# Shaping a minibinder against a Rhodobacterales copper(I)-binding protein

A methionine on an exposed strand offered a binder two things at once: a backbone to pair with and a greasy side chain to lean against. It belonged to a methionine-rich face of our target, a copper(I)-binding protein from Rhodobacterales. Every structure and outcome here came from prediction, with nothing measured.

The target sequence: MKLLSLTALCLAAFATLASAETKVGDLMLTDPFTRATLPNAPVAGGFLTIVNMGETDDTLVAATSDIAGTTEIHTMEMDGDVMRMRELEDGLPVPAGEAVELKPGGFHLMFMQLNAPLVEGETVSVTLTFESAGEVTLDLPVGAINARGHGGMSGGGHGTMDTDKPKVSE

The starting minibinder, 83 residues long: QDDLILNLSDNISVDEEGNLRVSNPESVTVELEDGEEVIFDRDGMEMLMMAITYYKKYAPKEFKKKLREYYQEILEYQKKAQQ

The predicted pose of the binder on its target:
């Protein structure tokens, strides 16, 4: 009887830790979000971190969502003081043992031909296709129009924009 | 398509591969139809680049009217964010 009580407590603790992540094969998908849009925005960005916990390389080759006519995989990159935007037609490599971040100003999903404005506080569903891991569907919370990260889910103190950028005076 | 992009700003162009380029994206001056000049900040420029990319590829004939409504919304957003 006493052993059953200890087992139940341990299982509850593990369930709590697992609630913030989505897995597909050897991939872990963390910190998903999108941004609220202005009323006439034709497009929106989608963001997450992809962690390859496996020993083989993978590639994000496609994405789809009911909020858009089509979804593409893009990068935004700086070359000196020139910003360029281009589609990753061959997909986004996710090398074994590495994490690849999709973030504003970098790699991103591009939801094209939006069906309606994205509203802060709502949720968008996206289906990702990986060459090796296969298909997975995850929810992207809609953050503020200028959101730069997944609010409050990445760790202690995430409720502020300063948690991942140390202050100079400190 | 390229002519419309070039008319927006001297900072906006298309490279040899057809990809959109923006020099000095932190502060991009665009001349409006009345001759008024306005400034897009980095966030506004990113929004504008994403919209140009869509219309250039998928809906070039509707681009002029819809982009005009949209960049005016971006400018209104920027004005409120600065206050």
């Amino acid at each position: 009887m006493k052993l059953l009580s200890l087992t139940a407590l341990c299982l509850a603790a593990f369930a709590t830790l697992a609630s913030a992540e989505t897995k597909v094969g050897d991939l872990m998908l963390t910190d998903p979000f999108t941004r609220a849009t202005l009323p006439n925005a034709p497009v929106a960005g989608g963001f997450l971190t992809i962690v390859n916990m496996g020993e083989t390389d993978d590639t994000l080759v496609a994405a789809t969502s009911d909020i858009a006519g089509t979804t593409e995989i893009h990068t935004m990159e700086m070359d000196g003081d020139v910003m360029r935007m281009r589609e990753l037609e061959d997909g986004l490599p996710v090398p074994a043992g590495e994490a690849v971040e999709l973030k504003p100003g970098g790699f991103h999903l591009m939801f094209m031909q939006l069906n309606a404005p994205l509203v802060e506080g709502e949720t968008v569903s996206v289906t990702l296709t990986f060459e090796s891991a296969g298909e997975v569907t995850l929810d992207l919370p809609v953050g503020a129009i200028n959101a730069r990260g997944h609010g409050g889910m990445s760790g202690g103190g995430h409720g502020t924009m300063d948690t991942d950028k140390p202050k100079v005076s400190e | 398509q390229d002519d419309l992009i070039l008319n927006l700003s001297d900072n906006i162009s298309v490279d040899e591969e057809g990809n959109l380029r923006v020099s000095n994206p932190e502060s991009v001056t665009v001349e409006l139809e009345d001759g008024e000049e306005v400034i897009f900040d980095r966030d506004g420029m990113e929004m504008l680049m994403m919209a140009i990319t869509y219309y250039k590829k998928y809906a070039p004939k509707e681009f002029k009217k819809k982009l005009r409504e949209y960049y005016q919304e971006i400018l209104e957003y920027q004005k409120k964010a600065q206050q």

That methionine was Met83. The binder's third strand and the following loop ran beside it, with binder Leu20, Val22 and Asn24 making backbone hydrogen bonds to target Met85, Met83 and Asp81, respectively. The binder's first helix crossed the methionines, and its second covered the target loop from Leu38 to Pro42. Each step mutated the running best, initially this design.

## Asn19Asp

Asn19Asp, in the binder's third strand, was predicted to be neutral and was not kept. The aspartate stayed against target Arg86 and also reached Arg84. A negative charge beside arginines looked attractive, but no salt bridge appeared.

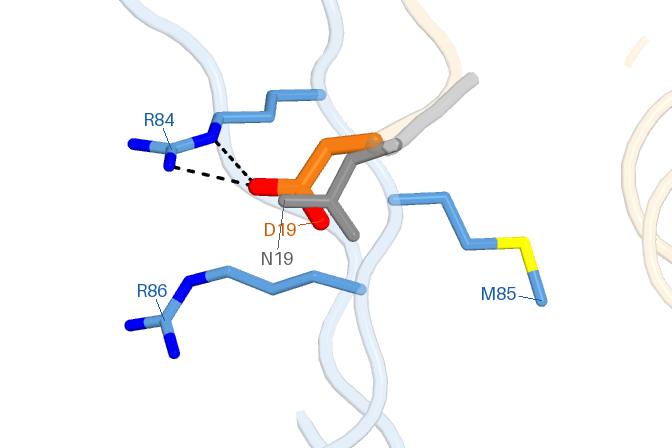
Asn19Asp near target Arg84, Met85 and Arg86, with the old side chain gray, the new one orange and target residues blue. Dashes in these pictures mark polar contacts in a single prediction; the text counts only contacts that most of the models share.

## Met50His

Met50His, in the first helix, left predicted affinity about the same, so methionine stayed. It had rested on target Val43, Ala44, Met85 and Met110. Histidine traded Ala44 for Met76 and hydrogen-bonded to target His108, while the binder moved and its Ala51 and Tyr58 lost contacts. Gains and losses may have cancelled.

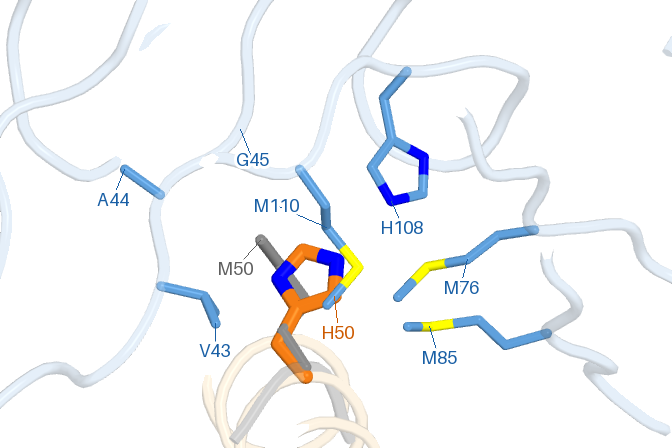
Met50His among target Val43, Ala44, Met76, Met85, His108 and Met110.

## Asn24Gly/Arg42Trp/Asp43Val

With Asn24Gly/Arg42Trp/Asp43Val, predicted affinity was higher, and this became the running best. In the binder's loop, Gly24 gave up the backbone bond to target Asp81. In the first helix, position 42 moved from target Met83 to Asn146 and Arg148, and the new valine met Asn146, where aspartate had only grazed Arg148.

The binder also slid along the target strand, changing the register, meaning which residues paired. Binder Leu20 now bonded to target Met83, and binder Val22 to target Asp81. A flexible glycine or the loss of a charge may have allowed this, but the step could not apportion credit.

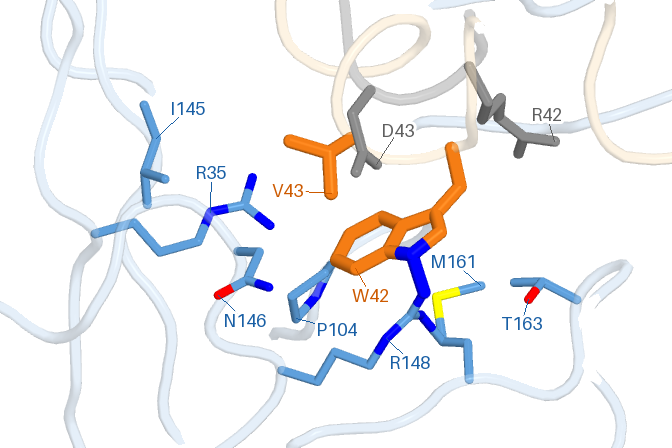
Arg42Trp and Asp43Val near target Arg35, Ile145, Asn146 and Arg148.

## Leu20Met

The strand mutation Leu20Met made no real difference to predicted affinity and was set aside. Like leucine, methionine lay against target Met83 and kept the backbone bond, as one might expect of a similarly sized nonpolar residue.

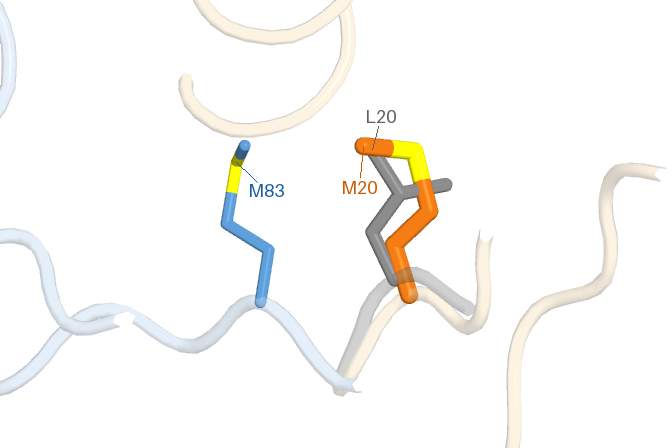
Leu20Met beside target Met83.

## Glu46Phe/Glu73Ser/Tyr77Ile

Together, Glu46Phe/Glu73Ser/Tyr77Ile were predicted to be neutral, and the running best stood. In the first helix, Glu46 had formed a salt bridge with target Arg35 and a hydrogen bond to the Gly105 backbone. Phenylalanine replaced these with broad contact that included target Phe47, Met85 and His108. In the second helix, Ser73 lost the hydrogen bonds to target Asn40, while Ile77 still covered target Leu38 and Ile145. Added nonpolar contact perhaps offset the lost polar bonds.

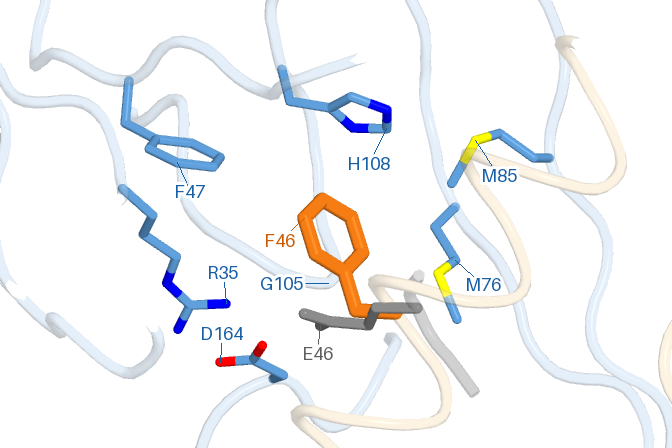
Glu46Phe among target Arg35, Phe47, Met76, Met85 and His108.

## Val22Arg/Glu26Asn/Tyr54Leu

Predicted affinity hardly moved with Val22Arg/Glu26Asn/Tyr54Leu, which was not carried forward. Binder Arg22 kept the backbone bond to target Asp81, and loop position 26 had no lasting contact either way. In the first helix, Leu54 met the same target residues as tyrosine, Pro42, Val43, Met112 and Gln113, suggesting that this patch did not demand a ring.

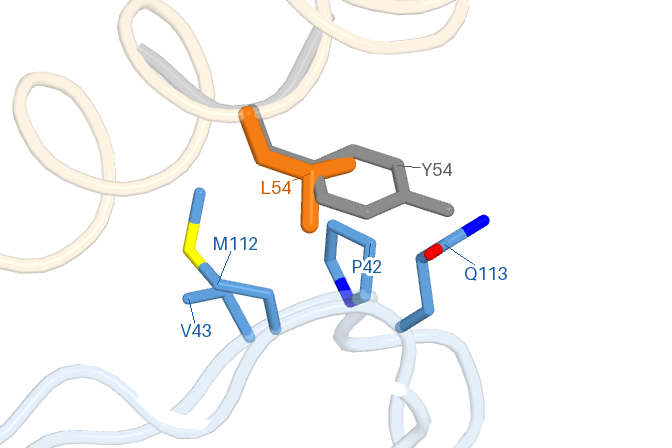
Tyr54Leu against target Pro42, Val43, Met112 and Gln113.

## Glu46Met

Glu46Met was neutral in the prediction, so glutamate remained. Methionine surrendered the salt bridge to target Arg35 and the bond to Gly105, but reached Phe47, His108 and Asp164. This corner of the target apparently accepted either a charged partner or a sizeable nonpolar one.

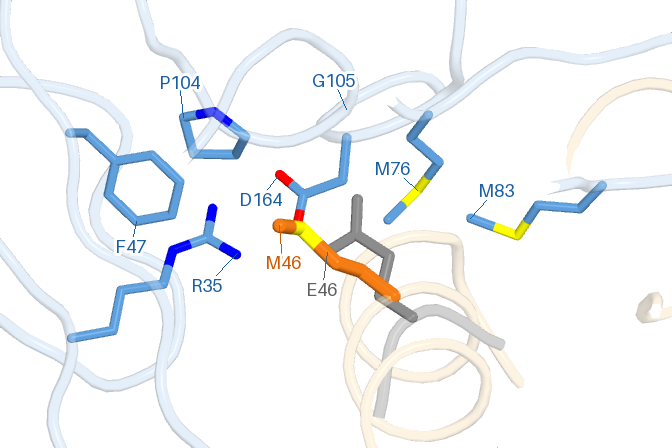
Glu46Met near target Arg35, Phe47, Met76, Pro104 and Asp164.

## Leu20Asp/Glu46Pro/Tyr54Gln

Leu20Asp/Glu46Pro/Tyr54Gln gave far lower predicted affinity and was discarded. Binder Asp20 lost its hold on target Met83, and the bond from binder Val22 to target Asp81 went too as the binder shifted. Pro46 lost the salt bridge and only brushed target Met76. Gln54 kept tyrosine's neighbours and added a hydrogen bond to the backbone of target Gln113. A charge beside methionine and a proline within a helix were both plausible causes, though neither was isolated.

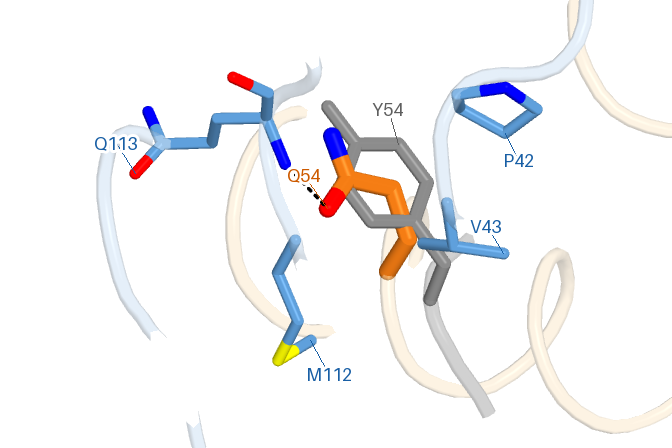
Tyr54Gln with target Pro42, Val43, Met112 and Gln113.

## Tyr77Trp

Tyr77Trp, in the second helix, was predicted to be neutral and was not adopted. Both rings lay on target Leu38 and Ile145, and the larger one found no additional partner.

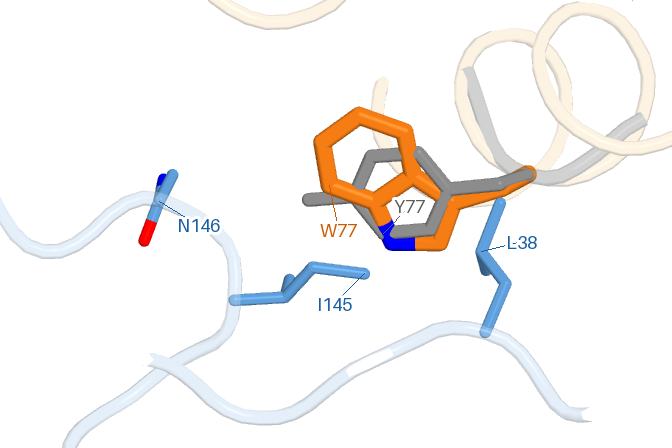
Tyr77Trp beside target Leu38, Ile145 and Asn146.

## Trp42Arg

Trp42Arg, restoring the original residue, was predicted to be beneficial and became the running best. Tryptophan had leaned on target Asn146 and Arg148, whereas arginine lay against target Met78. Binder Pro25 also regained Met78, and binder Glu46 added a salt bridge to target Arg148, though it lost its hydrogen bond to Gly105. Removing the bulky ring may have freed Arg148 for that pairing. The earlier gain therefore probably came from Asn24Gly, Asp43Val or both.

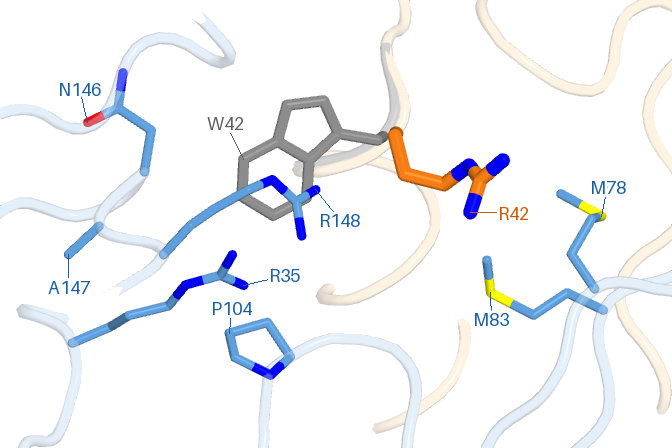
Trp42Arg among target Met78, Met83, Asn146 and Arg148.

## Val22Glu/Thr53Ile/Tyr77Leu

Predicted affinity was lower for Val22Glu/Thr53Ile/Tyr77Leu, and the set was dropped. Each position kept its target partners: Asp81 for Glu22, Met85 and Met110 for Ile53, and Leu38 and Ile145 for Leu77. Those contacts did not explain the decline. Elsewhere, however, binder Pro25, Tyr70 and Glu73 lost close contact with target Met78, Asn40 and Leu38, respectively, hinting at a looser fit.

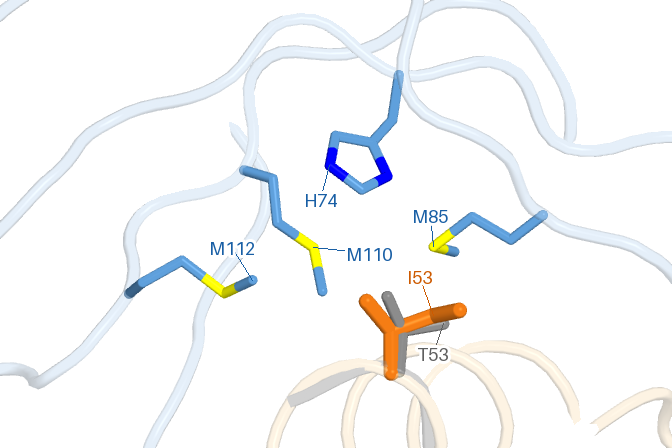
Thr53Ile near target His74, Met85, Met110 and Met112.

## Thr53Val

Thr53Val left predicted affinity essentially unchanged, and threonine was retained. Valine, nearly the same shape, sat on the same target Met85 and Met110, so the hydroxyl at this first-helix position seemed dispensable.

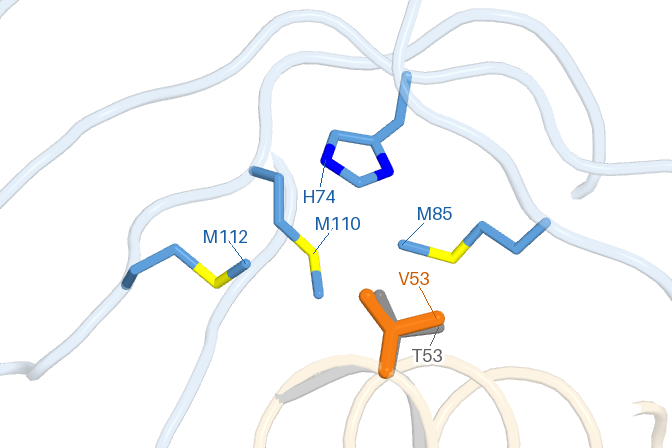
Thr53Val near target His74, Met85, Met110 and Met112.

## Leu20Phe

Leu20Phe was predicted to be deleterious, and leucine stayed. Phenylalanine preserved both the backbone bond and the side-chain contact with target Met83, but binder Pro25 came away from target Met78. Since methionine had been tolerated here, the rigid ring may have been too bulky to leave the nearby loop undisturbed.

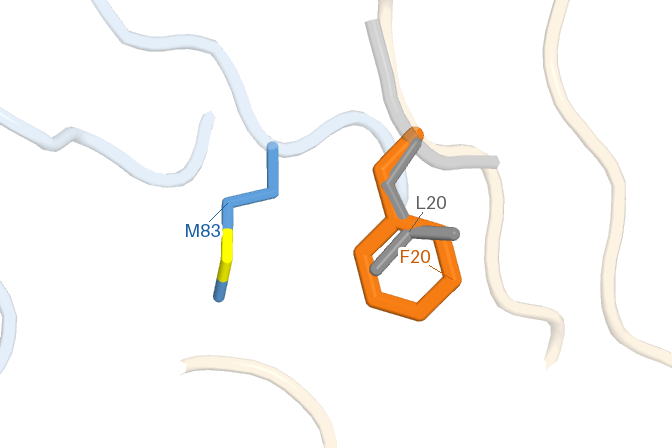
Leu20Phe beside target Met83.

## Arg42Gln/Ala51Leu/Glu73Arg

Arg42Gln/Ala51Leu/Glu73Arg lowered predicted affinity and was not kept. Binder Gln42 let go of target Met78, as did binder Pro25, while Leu51 made fuller contact with target Pro42 and Val43 than alanine had. Arg73 lost glutamate's hydrogen bonds to target Asn40, and binder Tyr70 drew away from the same loop. Serine at 73 had shed those bonds in a neutral combination, so their loss alone was an uncertain explanation.

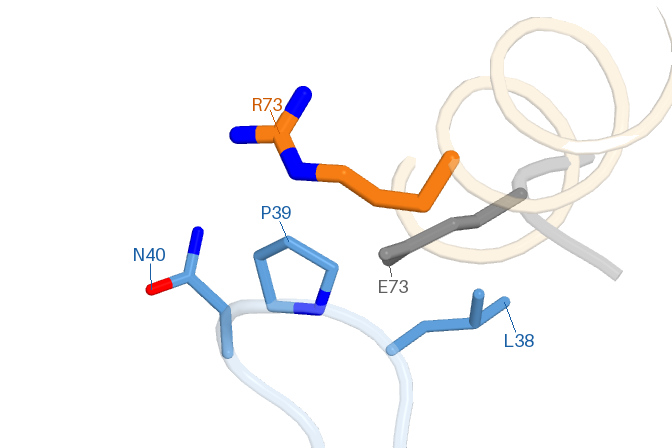
Glu73Arg by target Leu38, Pro39 and Asn40.

## Leu20Asp/Lys57Pro/Tyr70Phe

Leu20Asp/Lys57Pro/Tyr70Phe was predicted to be strongly deleterious, leaving the running best in place. The strand returned to its starting register, with binder Asp20 bonding to target Met85 and binder Val22 to target Met83. Pro57 removed lysine's salt bridge to target Glu72 and may have strained the first helix. Phe70 kept all of tyrosine's contacts on the target loop, making it the least likely culprit.

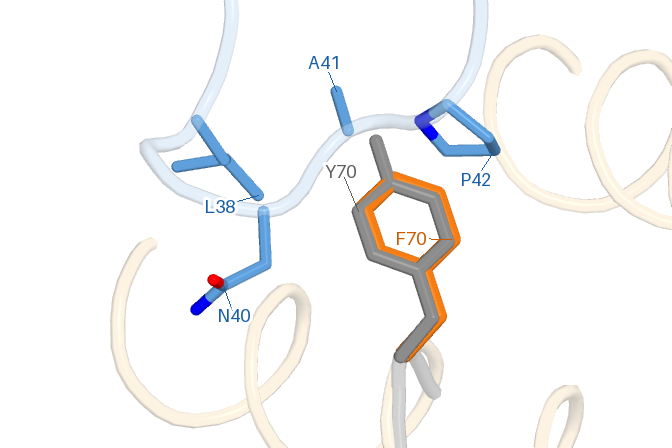
Tyr70Phe against target Leu38, Asn40, Ala41 and Pro42.

## Asn19His/Ser23Ala/Tyr77Met

The prediction for Asn19His/Ser23Ala/Tyr77Met was neutral, and none was carried forward. Binder His19 kept target Val82 and added Arg84, while Ala23, like serine, merely skimmed target Asp81. Met77 was yet another nonpolar side chain able to cover target Leu38 and Ile145.

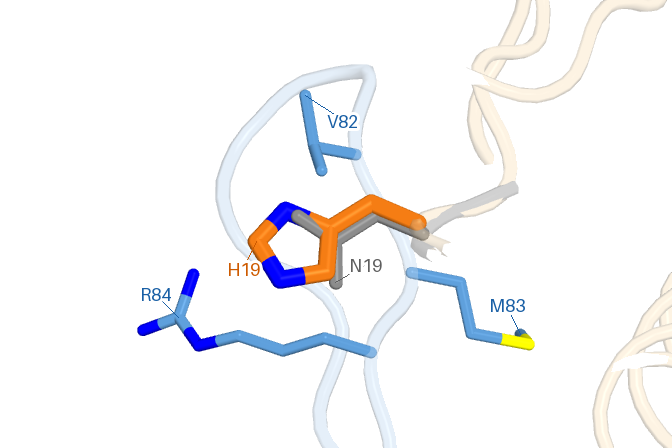
Asn19His alongside target Val82, Met83 and Arg84.

## Arg21Ile/Ser23Lys/Tyr55Arg

With Arg21Ile/Ser23Lys/Tyr55Arg, predicted affinity was much lower, and the mutations were rejected. Binder Ile21 still touched target Val82 and Lys23 stayed peripheral, but Arg55, in the first helix, lost tyrosine's contact with target Pro42. The strand again took its starting register, pairing binder Val22 with target Met83 and binder Gly24 with target Asp81. Either that slip or the loss of a ring against proline could have mattered, and no single mutation could be blamed.

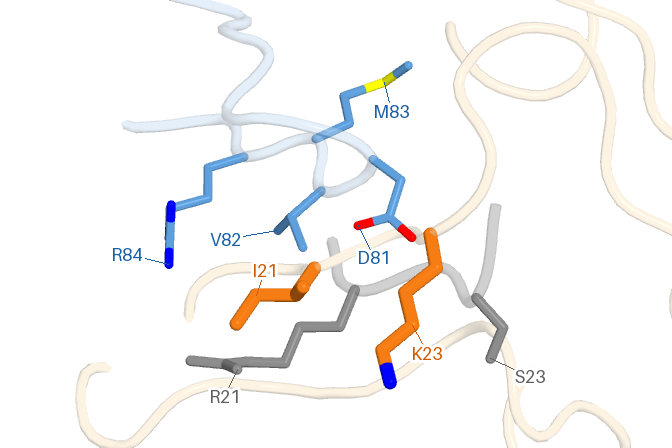
Arg21Ile and Ser23Lys near target Asp81, Val82, Met83 and Arg84, with the old binder laid onto the new pose.

## The overall best: Asn24Gly/Asp43Val

The best design was the one left by Trp42Arg. It differed from the start only by Asn24Gly/Asp43Val, yet its predicted affinity was far higher and its interface was modelled with confidence.

Its sequence: QDDLILNLSDNISVDEEGNLRVSGPESVTVELEDGEEVIFDRVGMEMLMMAITYYKKYAPKEFKKKLREYYQEILEYQKKAQQ

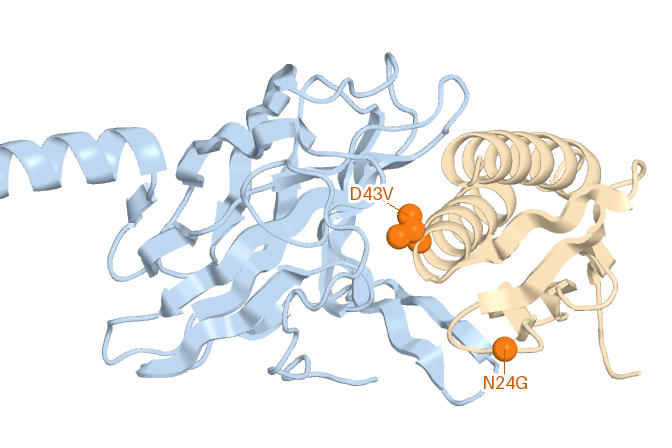
The final complex, with the target pale blue, the binder pale orange and the changes Asn24Gly/Asp43Val as orange spheres.

## What this target wanted

The predictions favored a strand pairing binder positions 20 and 22 with target Met83 and Asp81, with leucine or methionine at 20. That register arrived with glycine at 24 and valine at 43, which were never tested apart. Arginine was preferred over tryptophan at binder position 42, where it joined Pro25 against target Met78.

Along the first helix, they favored a largely nonpolar face: binder Met49, Met50 and a small residue at 53 over the target's methionines, and Tyr54 and Tyr55 against target Pro42. Histidine at 50 and leucine at 54 were tolerated. At the margins, binder Lys57 paired with target Glu72, and binder Glu46 with target Arg35 and Arg148, although a large nonpolar residue had also served at 46. On the second helix, Tyr70 and Glu73 held the target loop around Asn40, and position 77 accepted several hydrophobic side chains.

The predictions disfavored phenylalanine at binder position 20. The steepest losses came from combinations that put aspartate there along with a proline in the first helix, or that included arginine at 55. Each disturbed the strand pairing, which made that pairing the feature most worth protecting.